Interviewer: The target is a bacterial four helix bundle protein: MQDFTRLVIWQRSHLLTLNIYRISKKFPKVESMALTYQIGKAAYSIPTNIAGGCERKTTPQLKSFLNIAAGSAAELHYQLILFKDLLYLPRAISEELIQEILEIKK

The starting antibody Fv, numbered sequentially along each chain, is: VH: QITLKESGPTLVKPTQTLTLTCTFSGFSLDEFFVSISWIRQPPGKALEWLALIDRNDQKHNNPSLKSRLTVTKDTSKNQVVLTMTNMDPVDTATYYCARMNLLLDDFYWGQGTLVTVSS VL: DIQMTQSPSSLSTSVGDRVTITCRASQGINIFLAWYQQKPGKAPKLLIYEASSLKSGVASRFSGSGSGTDFTFTISSLQPEDVATYFCQQNSEYELTFGQGTKLEIK

A model of the two together, with the target as the first chain:
């Protein structure tokens, strides 16, 4: 595959990243800069490392990028659980995002 | 243009099963944060949420009515169907379907359909 | 579930008056509360979302405030076309719940 944009897992993680940036605009302003930065970085690291892995010639190199992507997905998953428990997001929004992360991990 | 329309019988006898169809256009139930809810309003009374179904086919029913309610969807037909068993005169109400998207702050309601339960 | 208690149940006042309606949630819902206007025979119309954000196209005389459990809806200067029933709705949880409504009339 020469084009990572045709990979379903990249497409899903890219859309997830867009939705994370959309919800971050709704965070309380008193905490918004730190929280927005942290959750945004975790989100975009997923499709970034999937794209980087597509340029690798060896399976160990590809796995290294996918392991980084998986770590970022786990970080994002925790952050969404935290924001749900802090009531920064309605339950339906946070749980839909968490479900998408779980599908991407598979 | 987003639209929703409820269709089904307007008169139902006690103990019968009510089936209502919500037909919608202008959006897809595959979009993030989009769900279809069924909500009813008895004449002169408060709105009561009945059920919802989301893009992941995840379903939530009002606990007080849970055993009577079934919600299904057909994404290819842009339809959501509510089934409510064992109808009683107290279930007389206007029934609405509504598209809710909390991310876009969009709440779109159908025009509603009055369902009367009487013998 | 989260009970929404709305007050008053009805209100009769004059054109130009300030109208205040309150809503109290049985547990904390942050800012996840909406205010609706409903005229007879019509579907509800969203006025305010997230407690205080005015929906696009809605007149600026409508406003909302509050967080946690106590919320207030205000019409700064009542107009004849504002005769309707108003109610709050929480969406913090999947099980949406509504206030019982406030019927607003003009003397």
């Amino acid at each position: 595959m020469q084009d990572f944009t045709r990979l379903v897992i990249w497409q899903r993680s890219h859309l997830l990243t867009l939705n994370i940036y959309r919800i971050s605009k709704k965070f309380p302003k008193v905490e918004s800069m730190a929280l927005t930065y942290q959750i945004g970085k975790a989100a975009y690291s997923i499709p970034t490392n999937i794209a980087g892995g597509c340029e690798r010639k060896t399976t160990p190199q590809l796995k290294s990028f996918l392991n980084i992507a998986a770590g970022s997905a786990a970080e994002l998953h925790y952050q969404l659980i935290l924001f749900k428990d802090l009531l920064y997001l309605p339950r339906a929004i946070s749980e839909e995002l968490i479900q998408e992360i779980l599908e991407i991990k598979k | 243009q987003i639209t929703l329309k409820e269709s089904g019988p307007t008169l139902v006898k006690p103990t019968q099963t009510l089936t209502l169809t919500c037909t919608f256009s202008g959006f897809s139930l595959d979009e993030f944060f989009v769900s279809i809810s069924w909500i009813r309003q008895p004449p002169g009374k408060a709105l009561e949420w009945l059920a919802l179904i989301d893009r992941n086919d995840q379903k939530h029913n009002n606990p007080s009515l849970k055993s009577r309610l079934t919600v299904t969807k057909d994404t290819s037909k842009n339809q959501v169907v509510l089934t409510m068993t064992n109808m009683d005169p107290v279930d007389t109400a206007t029934y609405y379907c509504a598209r809710m998207n909390l991310l876009l702050d969009d709440f779109y309601w159908g025009q509603g359909t009055l369902v009367t339960v009487s013998s | 579930d989260i009970q929404m208690t709305q007050s008053p149940s009805s209100l009769s006042t004059s054109v130009g008056d300030r109208v205040t309606i309150t809503c109290r949630a049985s547990q904390g819902i942050n800012i996840f509360l909406a205010w609706y206007q409903q005229k007879p025979g019509k579907a509800p119309k969203l006025l305010i979302y997230e407690a205080s954000s005015l929906k696009s196209g809605v007149a600026s005389r409508f406003s909302g405030s509050g967080s946690g459990t106590d919320f207030t809806f205000t019409i700064s200067s009542l107009q004849p076309e504002d005769v309707a029933t108003y109610f709050c709705q929480q969406n913090s949880e999947y099980e949406l719940t509504f206030g019982q409504g406030t019927k607003l009339e003009i003397k």

Designer: Every structure and verdict here comes from prediction, not from measurement.

Interviewer: With H: and L: marking the heavy and light chains, and target residues unprefixed, what do H:Arg55 to Asn and L:Ser92 to Asp do?

Designer: They are predicted to diminish binding sharply. H:Arg55 normally forms a salt bridge with Glu96, and L:Ser92 a backbone hydrogen bond with Arg91. Asparagine cannot keep that bridge, but the candidate has no reliable modelled placement, and either mutation could be responsible.

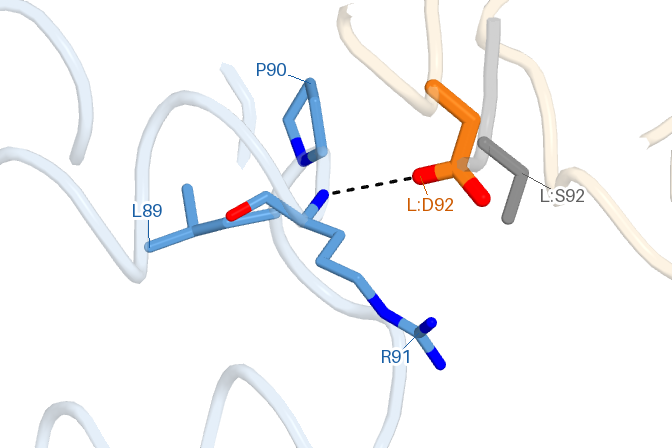
L:Ser92 to Asp near Leu89, Pro90 and Arg91, with the old side chain gray, the new one orange and target residues blue. Throughout, dashed lines are the polar contacts of just the one model drawn; only those that persist from model to model count as bonds in the text.

Interviewer: What about H:Phe33 to Arg?

Designer: Predicted binding falls steeply. The phenylalanine rests against Asn19, Ile23, Ile93 and Leu97, a largely hydrophobic patch. With arginine, no convincing complex emerges, probably because burying a charge there is costly.

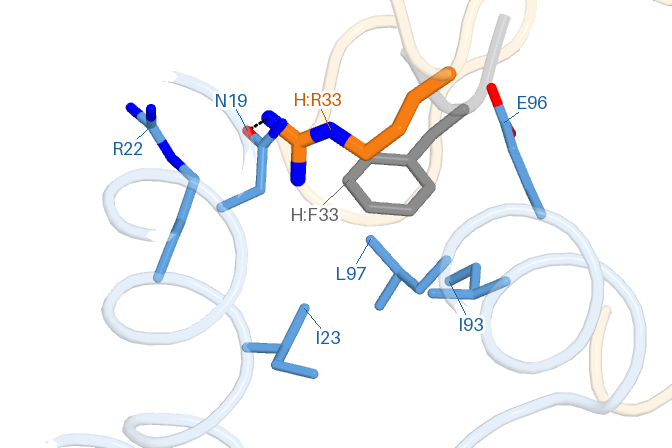
H:Phe33 to Arg among Asn19, Ile23, Ile93 and Leu97.

Interviewer: And H:Phe33 to Tyr with L:Ser92 to Asp?

Designer: This pair is also expected to diminish binding greatly. Its placement is too uncertain to describe new contacts. Tyrosine brings a hydroxyl to the hydrophobic patch, while L:Asp92 now appears in two poor candidates, which makes it suspect without isolating it.

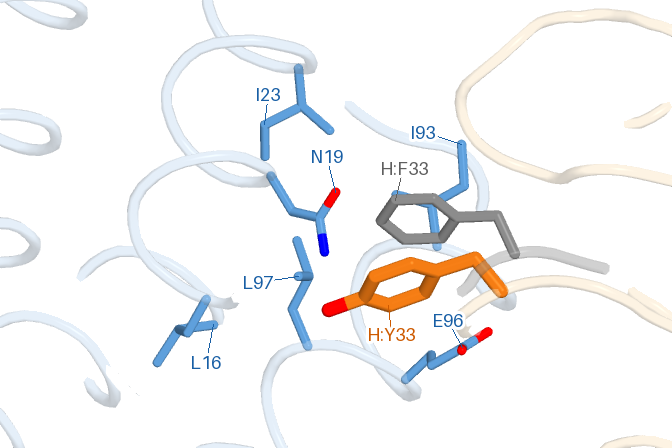
H:Phe33 to Tyr, overlaid on the earlier design's pose, near Asn19, Ile23, Ile93 and Leu97.

Interviewer: How does L:Ser92 to Leu fare?

Designer: It is predicted to boost binding, and this candidate becomes the working design. Leucine keeps the backbone hydrogen bond to Arg91 and reaches Leu87 in a target loop. That added hydrophobic contact plausibly explains the gain, even though H:Phe32 loses touch with Asn19.

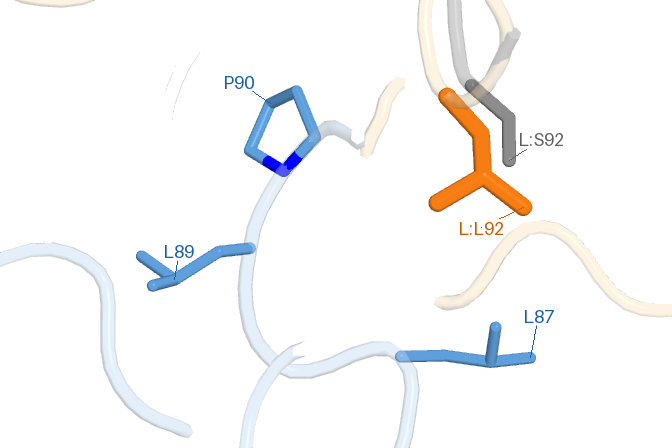
L:Ser92 to Leu beside Leu87, Leu89 and Pro90.

Interviewer: What follows from H:Leu102 to Thr with L:Leu92 to Met?

Designer: Predicted binding is essentially unchanged, so neither is kept. Threonine retains Ile93 but gives up Pro90, while the flexible methionine touches Leu89 and Pro90 as well as Leu87. The effects may cancel, or both may be small.

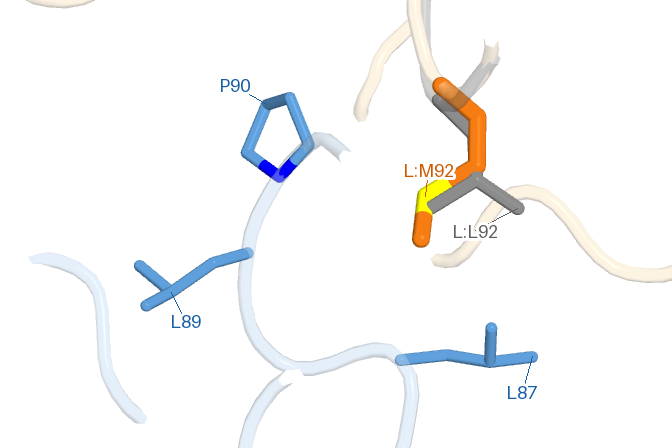
L:Leu92 to Met beside Leu87, Leu89 and Pro90.

Interviewer: Take H:Phe32 to His with L:Glu93 to Gln.

Designer: Together they diminish modelled binding. Histidine trades the phenylalanine's packing against Leu15, Glu96 and Glu100 for a hydrogen bond to Glu96. Neutral glutamine loses the salt bridge to Arg91 and only grazes it. H:Leu103 also loses its backbone hydrogen bond to Lys26, so several losses could contribute.

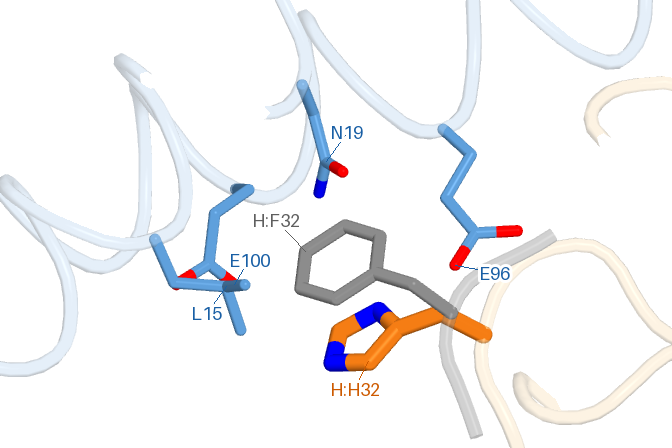
H:Phe32 to His near Leu15, Asn19, Glu96 and Glu100.

Interviewer: What if H:Phe33 to Tyr comes with L:Phe32 to Ile?

Designer: Binding is predicted to diminish. Tyrosine gains a hydrogen bond to Asn19 but leaves Ile93, and the smaller isoleucine holds Leu89 and Pro90 but misses Tyr88. The new polar bond apparently does not repay the lost packing.

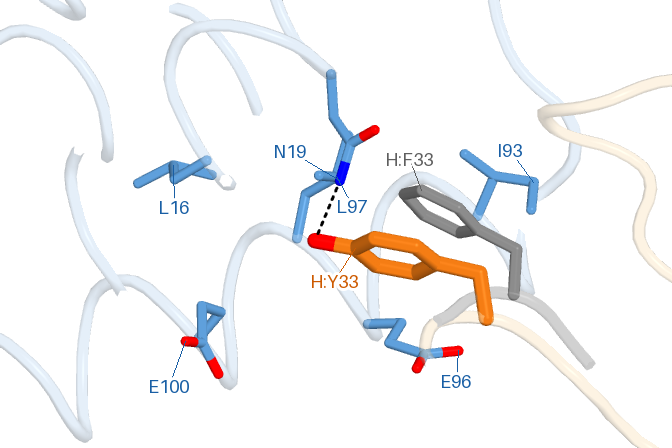
H:Phe33 to Tyr among Asn19, Ile93, Glu96 and Leu97.

Interviewer: And H:Phe33 to Trp with L:Leu92 to Trp?

Designer: Expected binding drops severely, with no dependable bound arrangement. The bulky rings may not fit where phenylalanine meets Ile93 and Leu97 or where leucine meets Leu87, but the pair cannot tell us which.

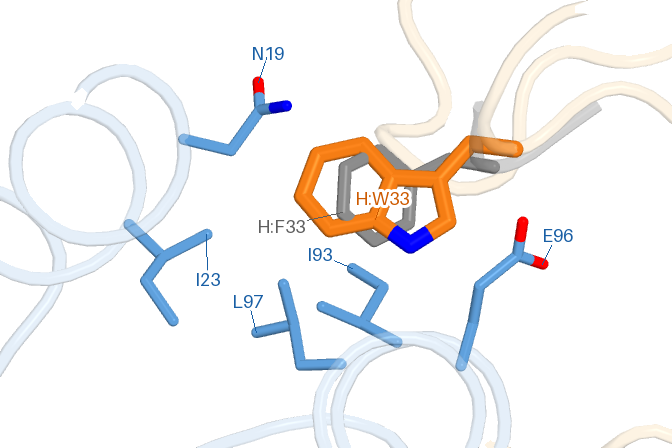
H:Phe33 to Trp near Asn19, Ile23, Ile93 and Leu97.

Interviewer: How about L:Asn91 to Tyr with L:Leu92 to Ser?

Designer: The prediction stays about level. Tyrosine lies against Pro90, which asparagine hardly reaches, while serine gives up Leu87 and keeps the backbone bond to Arg91. H:Phe33 also regains Ile23. One loop contact may be standing in for another.

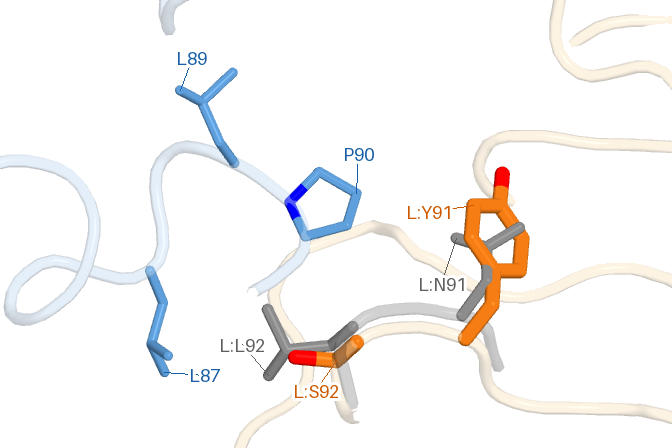
L:Leu92 to Ser and L:Asn91 to Tyr beside Leu87, Leu89 and Pro90.

Interviewer: And L:Asn91 to Tyr alone?

Designer: It leaves predicted binding much the same. The ring again meets Pro90, but that extra contact brings no evident benefit alongside L:Leu92. The working design keeps L:Asn91.

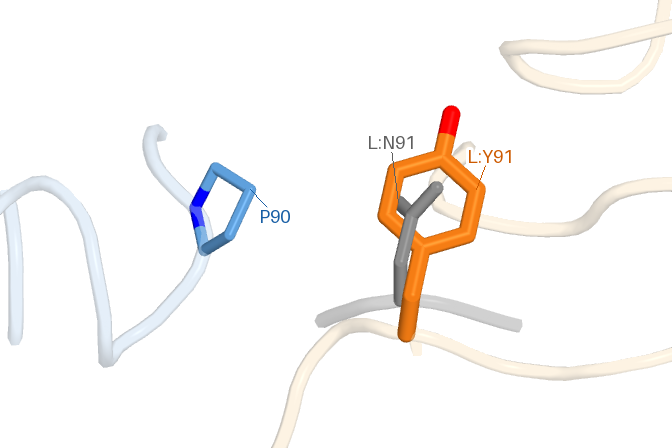
L:Asn91 to Tyr next to Pro90.

Interviewer: What do H:Leu102 to Val and L:Phe32 to Val do?

Designer: They are predicted to diminish binding. H:Val102 loses the leucine's hold on Pro90 and Ile93, and L:Val32 merely brushes the loop where phenylalanine covers Tyr88, Leu89 and Pro90. Valine seems too short for these contacts, and new packing of H:Phe32 on Asn19 and L:Asn30 on Leu87 does not appear to compensate.

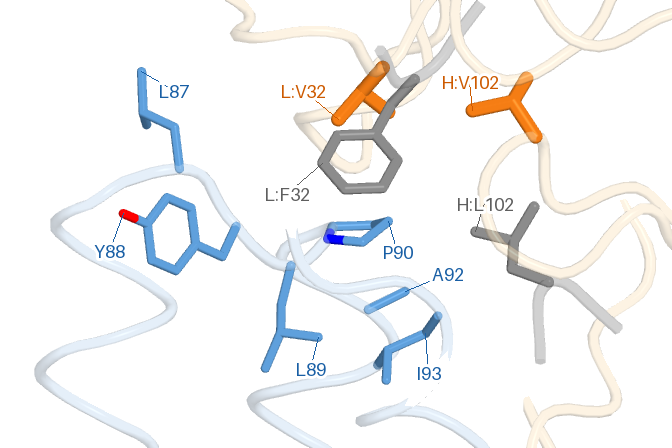
L:Phe32 to Val and H:Leu102 to Val around Tyr88, Leu89, Pro90 and Ile93.

Interviewer: What about L:Ile31 to Glu?

Designer: Computed binding diminishes. Isoleucine only skims Lys26, and glutamate forms no salt bridge with it, nor any stable target contact. Elsewhere, H:Phe32 gains Asn19 and H:Phe33 gains Ile23, so the contacts do not explain this result.

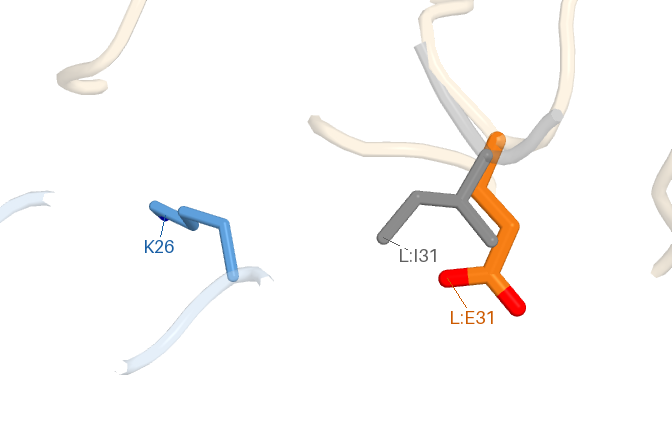
L:Ile31 to Glu near Lys26.

Interviewer: And L:Phe32 to Tyr?

Designer: It makes no appreciable difference to the prediction and is not adopted. The ring still covers Tyr88, Leu89 and Pro90, and adds a hydrogen bond to the backbone of Tyr88. That bond may only repay the cost of taking the hydroxyl out of water.

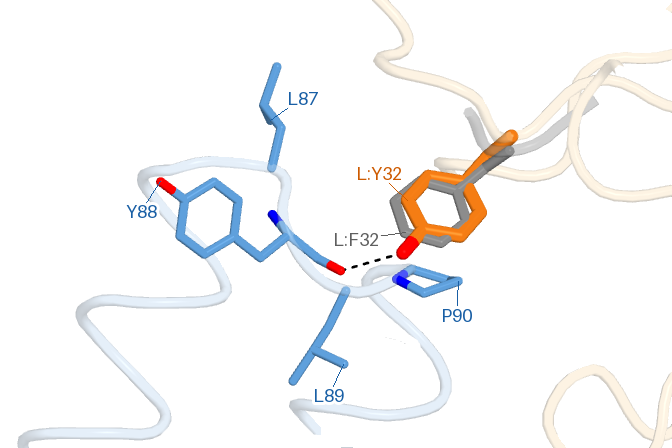
L:Phe32 to Tyr beside Leu87, Tyr88, Leu89 and Pro90.

Interviewer: Take H:Phe32 to Trp with H:Leu102 to Trp.

Designer: This pair boosts predicted binding, and both enter the working design. H:Trp32 keeps Glu96 and Glu100 and exchanges Leu15 for Asn19 and Leu97. H:Trp102 keeps Ile93 and exchanges Pro90 for Ala92. Nearby, H:Phe33 picks up Ile23 and H:Leu103 picks up Ile93. Broader rings probably cover the helices more fully, though neither can be credited alone.

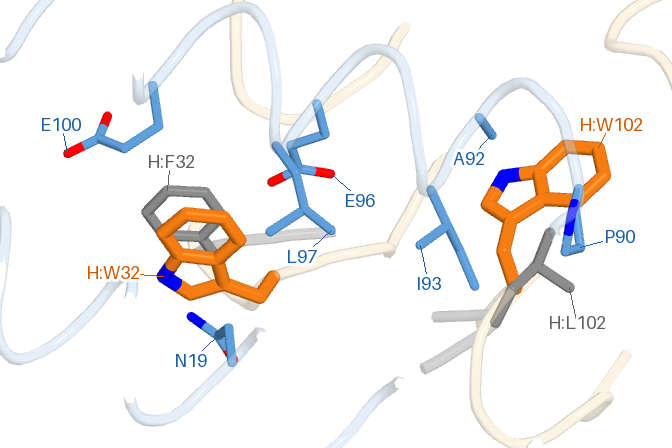
H:Phe32 to Trp and H:Leu102 to Trp near Asn19, Ala92, Ile93, Glu96, Leu97 and Glu100.

Interviewer: How does H:Trp102 to Phe compare?

Designer: It is expected to diminish binding, so tryptophan stays. Both rings touch Ala92 and Ile93, so the partners alone do not explain the difference. The larger ring may bury more of the same surface.

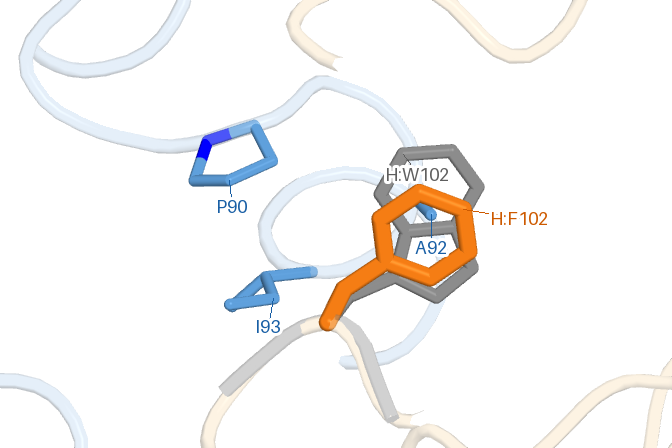
H:Trp102 to Phe beside Pro90, Ala92 and Ile93.

Interviewer: What about H:Asn101 to Asp with H:Leu104 to Glu?

Designer: A boost in binding is predicted, and the working design takes both. H:Leu104 has no lasting target contact, whereas glutamate forms a salt bridge with Lys25. H:Trp102 gains a backbone hydrogen bond to Lys26, and H:Trp32 reaches Leu15 and Leu16. Neither H:Asn101 nor H:Asp101 steadily touches the target. Added negative charge plausibly suits these lysines, but each mutation's share is unknown.

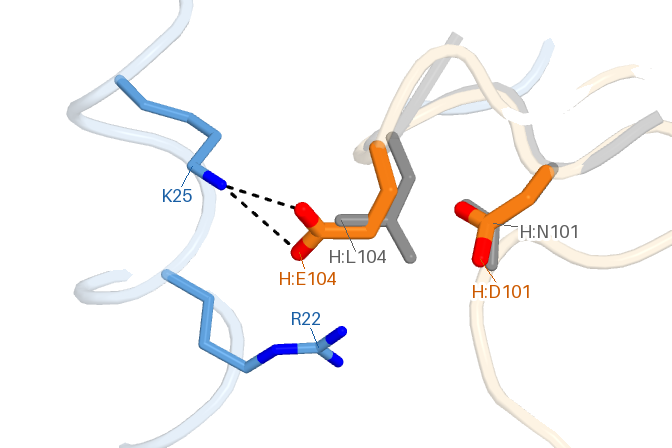
H:Leu104 to Glu and H:Asn101 to Asp with Arg22 and Lys25.

Interviewer: And H:Glu104 to Tyr with L:Phe32 to Tyr?

Designer: Modelled binding holds roughly steady, so neither is retained. H:Tyr104 leans on Lys25 in place of the salt bridge. L:Tyr32 trades Leu89 for Lys26 and bonds to the Tyr88 backbone, while H:Trp32 loses Leu15 and Leu16. The Lys25 bridge therefore looks replaceable, at least in this combination.

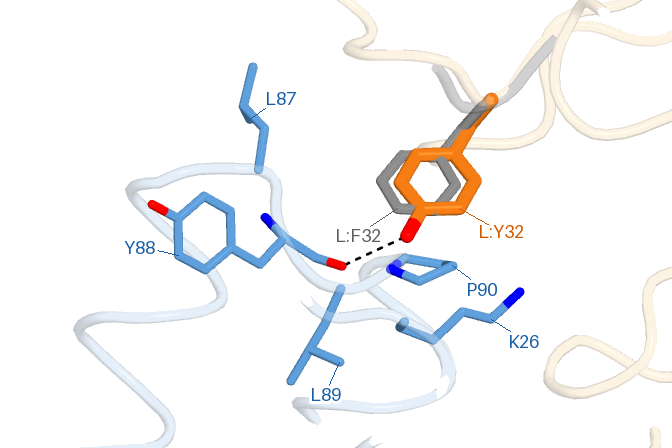
L:Phe32 to Tyr among Lys26, Tyr88, Leu89 and Pro90.

Interviewer: What does H:Leu103 to Lys do?

Designer: It diminishes predicted binding. Leucine nestles against Arg22, Ile23, Lys25, Lys26 and Ile93. Lysine keeps the backbone bond to Lys26 but packs only against Arg22, placing two positive charges close together, and H:Trp102 loses its bond to Lys26. Repulsion and lost packing are both likely causes.

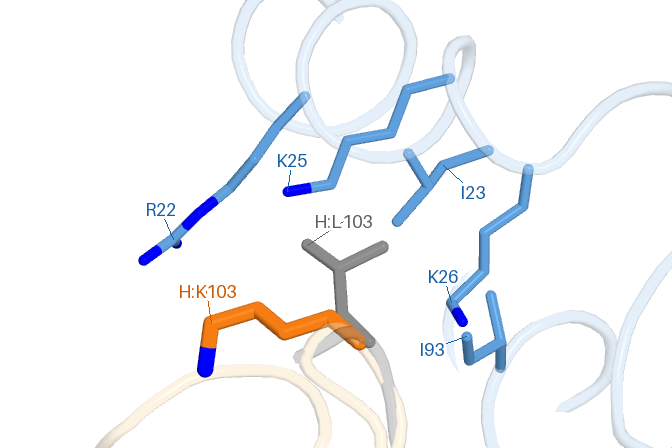
H:Leu103 to Lys among Arg22, Ile23, Lys25, Lys26 and Ile93.

Interviewer: Which design comes out best overall?

Designer: The one carrying H:Trp32, H:Asp101, H:Trp102, H:Glu104 and L:Leu92. Together these are predicted to boost binding greatly over the start, with a confidently modelled interface. Its sequence is: VH: QITLKESGPTLVKPTQTLTLTCTFSGFSLDEWFVSISWIRQPPGKALEWLALIDRNDQKHNNPSLKSRLTVTKDTSKNQVVLTMTNMDPVDTATYYCARMDWLEDDFYWGQGTLVTVSS VL: DIQMTQSPSSLSTSVGDRVTITCRASQGINIFLAWYQQKPGKAPKLLIYEASSLKSGVASRFSGSGSGTDFTFTISSLQPEDVATYFCQQNLEYELTFGQGTKLEIK

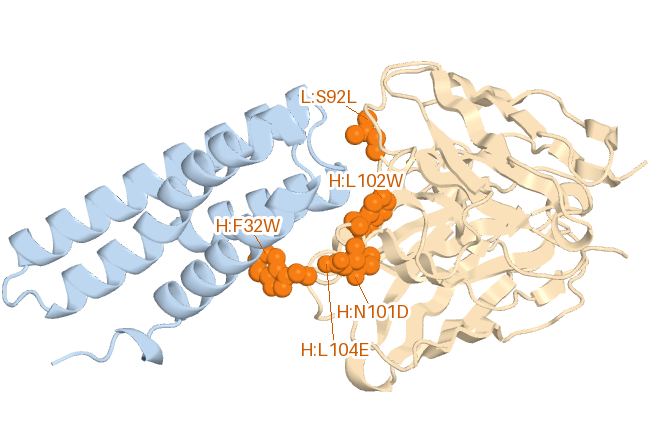
The whole final complex, with the target pale blue, the binder pale orange and side chains that differ from the start as orange spheres.

Interviewer: What does this target want from a binder?

Designer: The predictions favor a hydrophobic center against the helices: phenylalanine at H:33, leucine at H:103, and tryptophans at H:32 and H:102. Along the loop from Leu87 to Pro90, they favor phenylalanine or tyrosine at L:32 and a medium-sized nonpolar residue such as leucine at L:92, whose backbone bonds to Arg91. L:Tyr94 adds packing against Arg91, Ala92 and Glu95.

Around that center, the favored design pairs opposite charges: H:Arg55 with Glu96, L:Glu93 with Arg91, H:Asp105 and L:Glu50 with Lys26, and H:Glu104 with Lys25, where tyrosine may also serve.

Single mutations argue against positive charge at H:33 or H:103, glutamate at L:31, and shrinking H:Trp102 to phenylalanine. Less certainly, because the evidence comes from pairs, the predictions disfavor enlarging H:Phe33, placing aspartate or tryptophan at L:92, removing the ring at L:32, and neutralizing H:Arg55 or L:Glu93.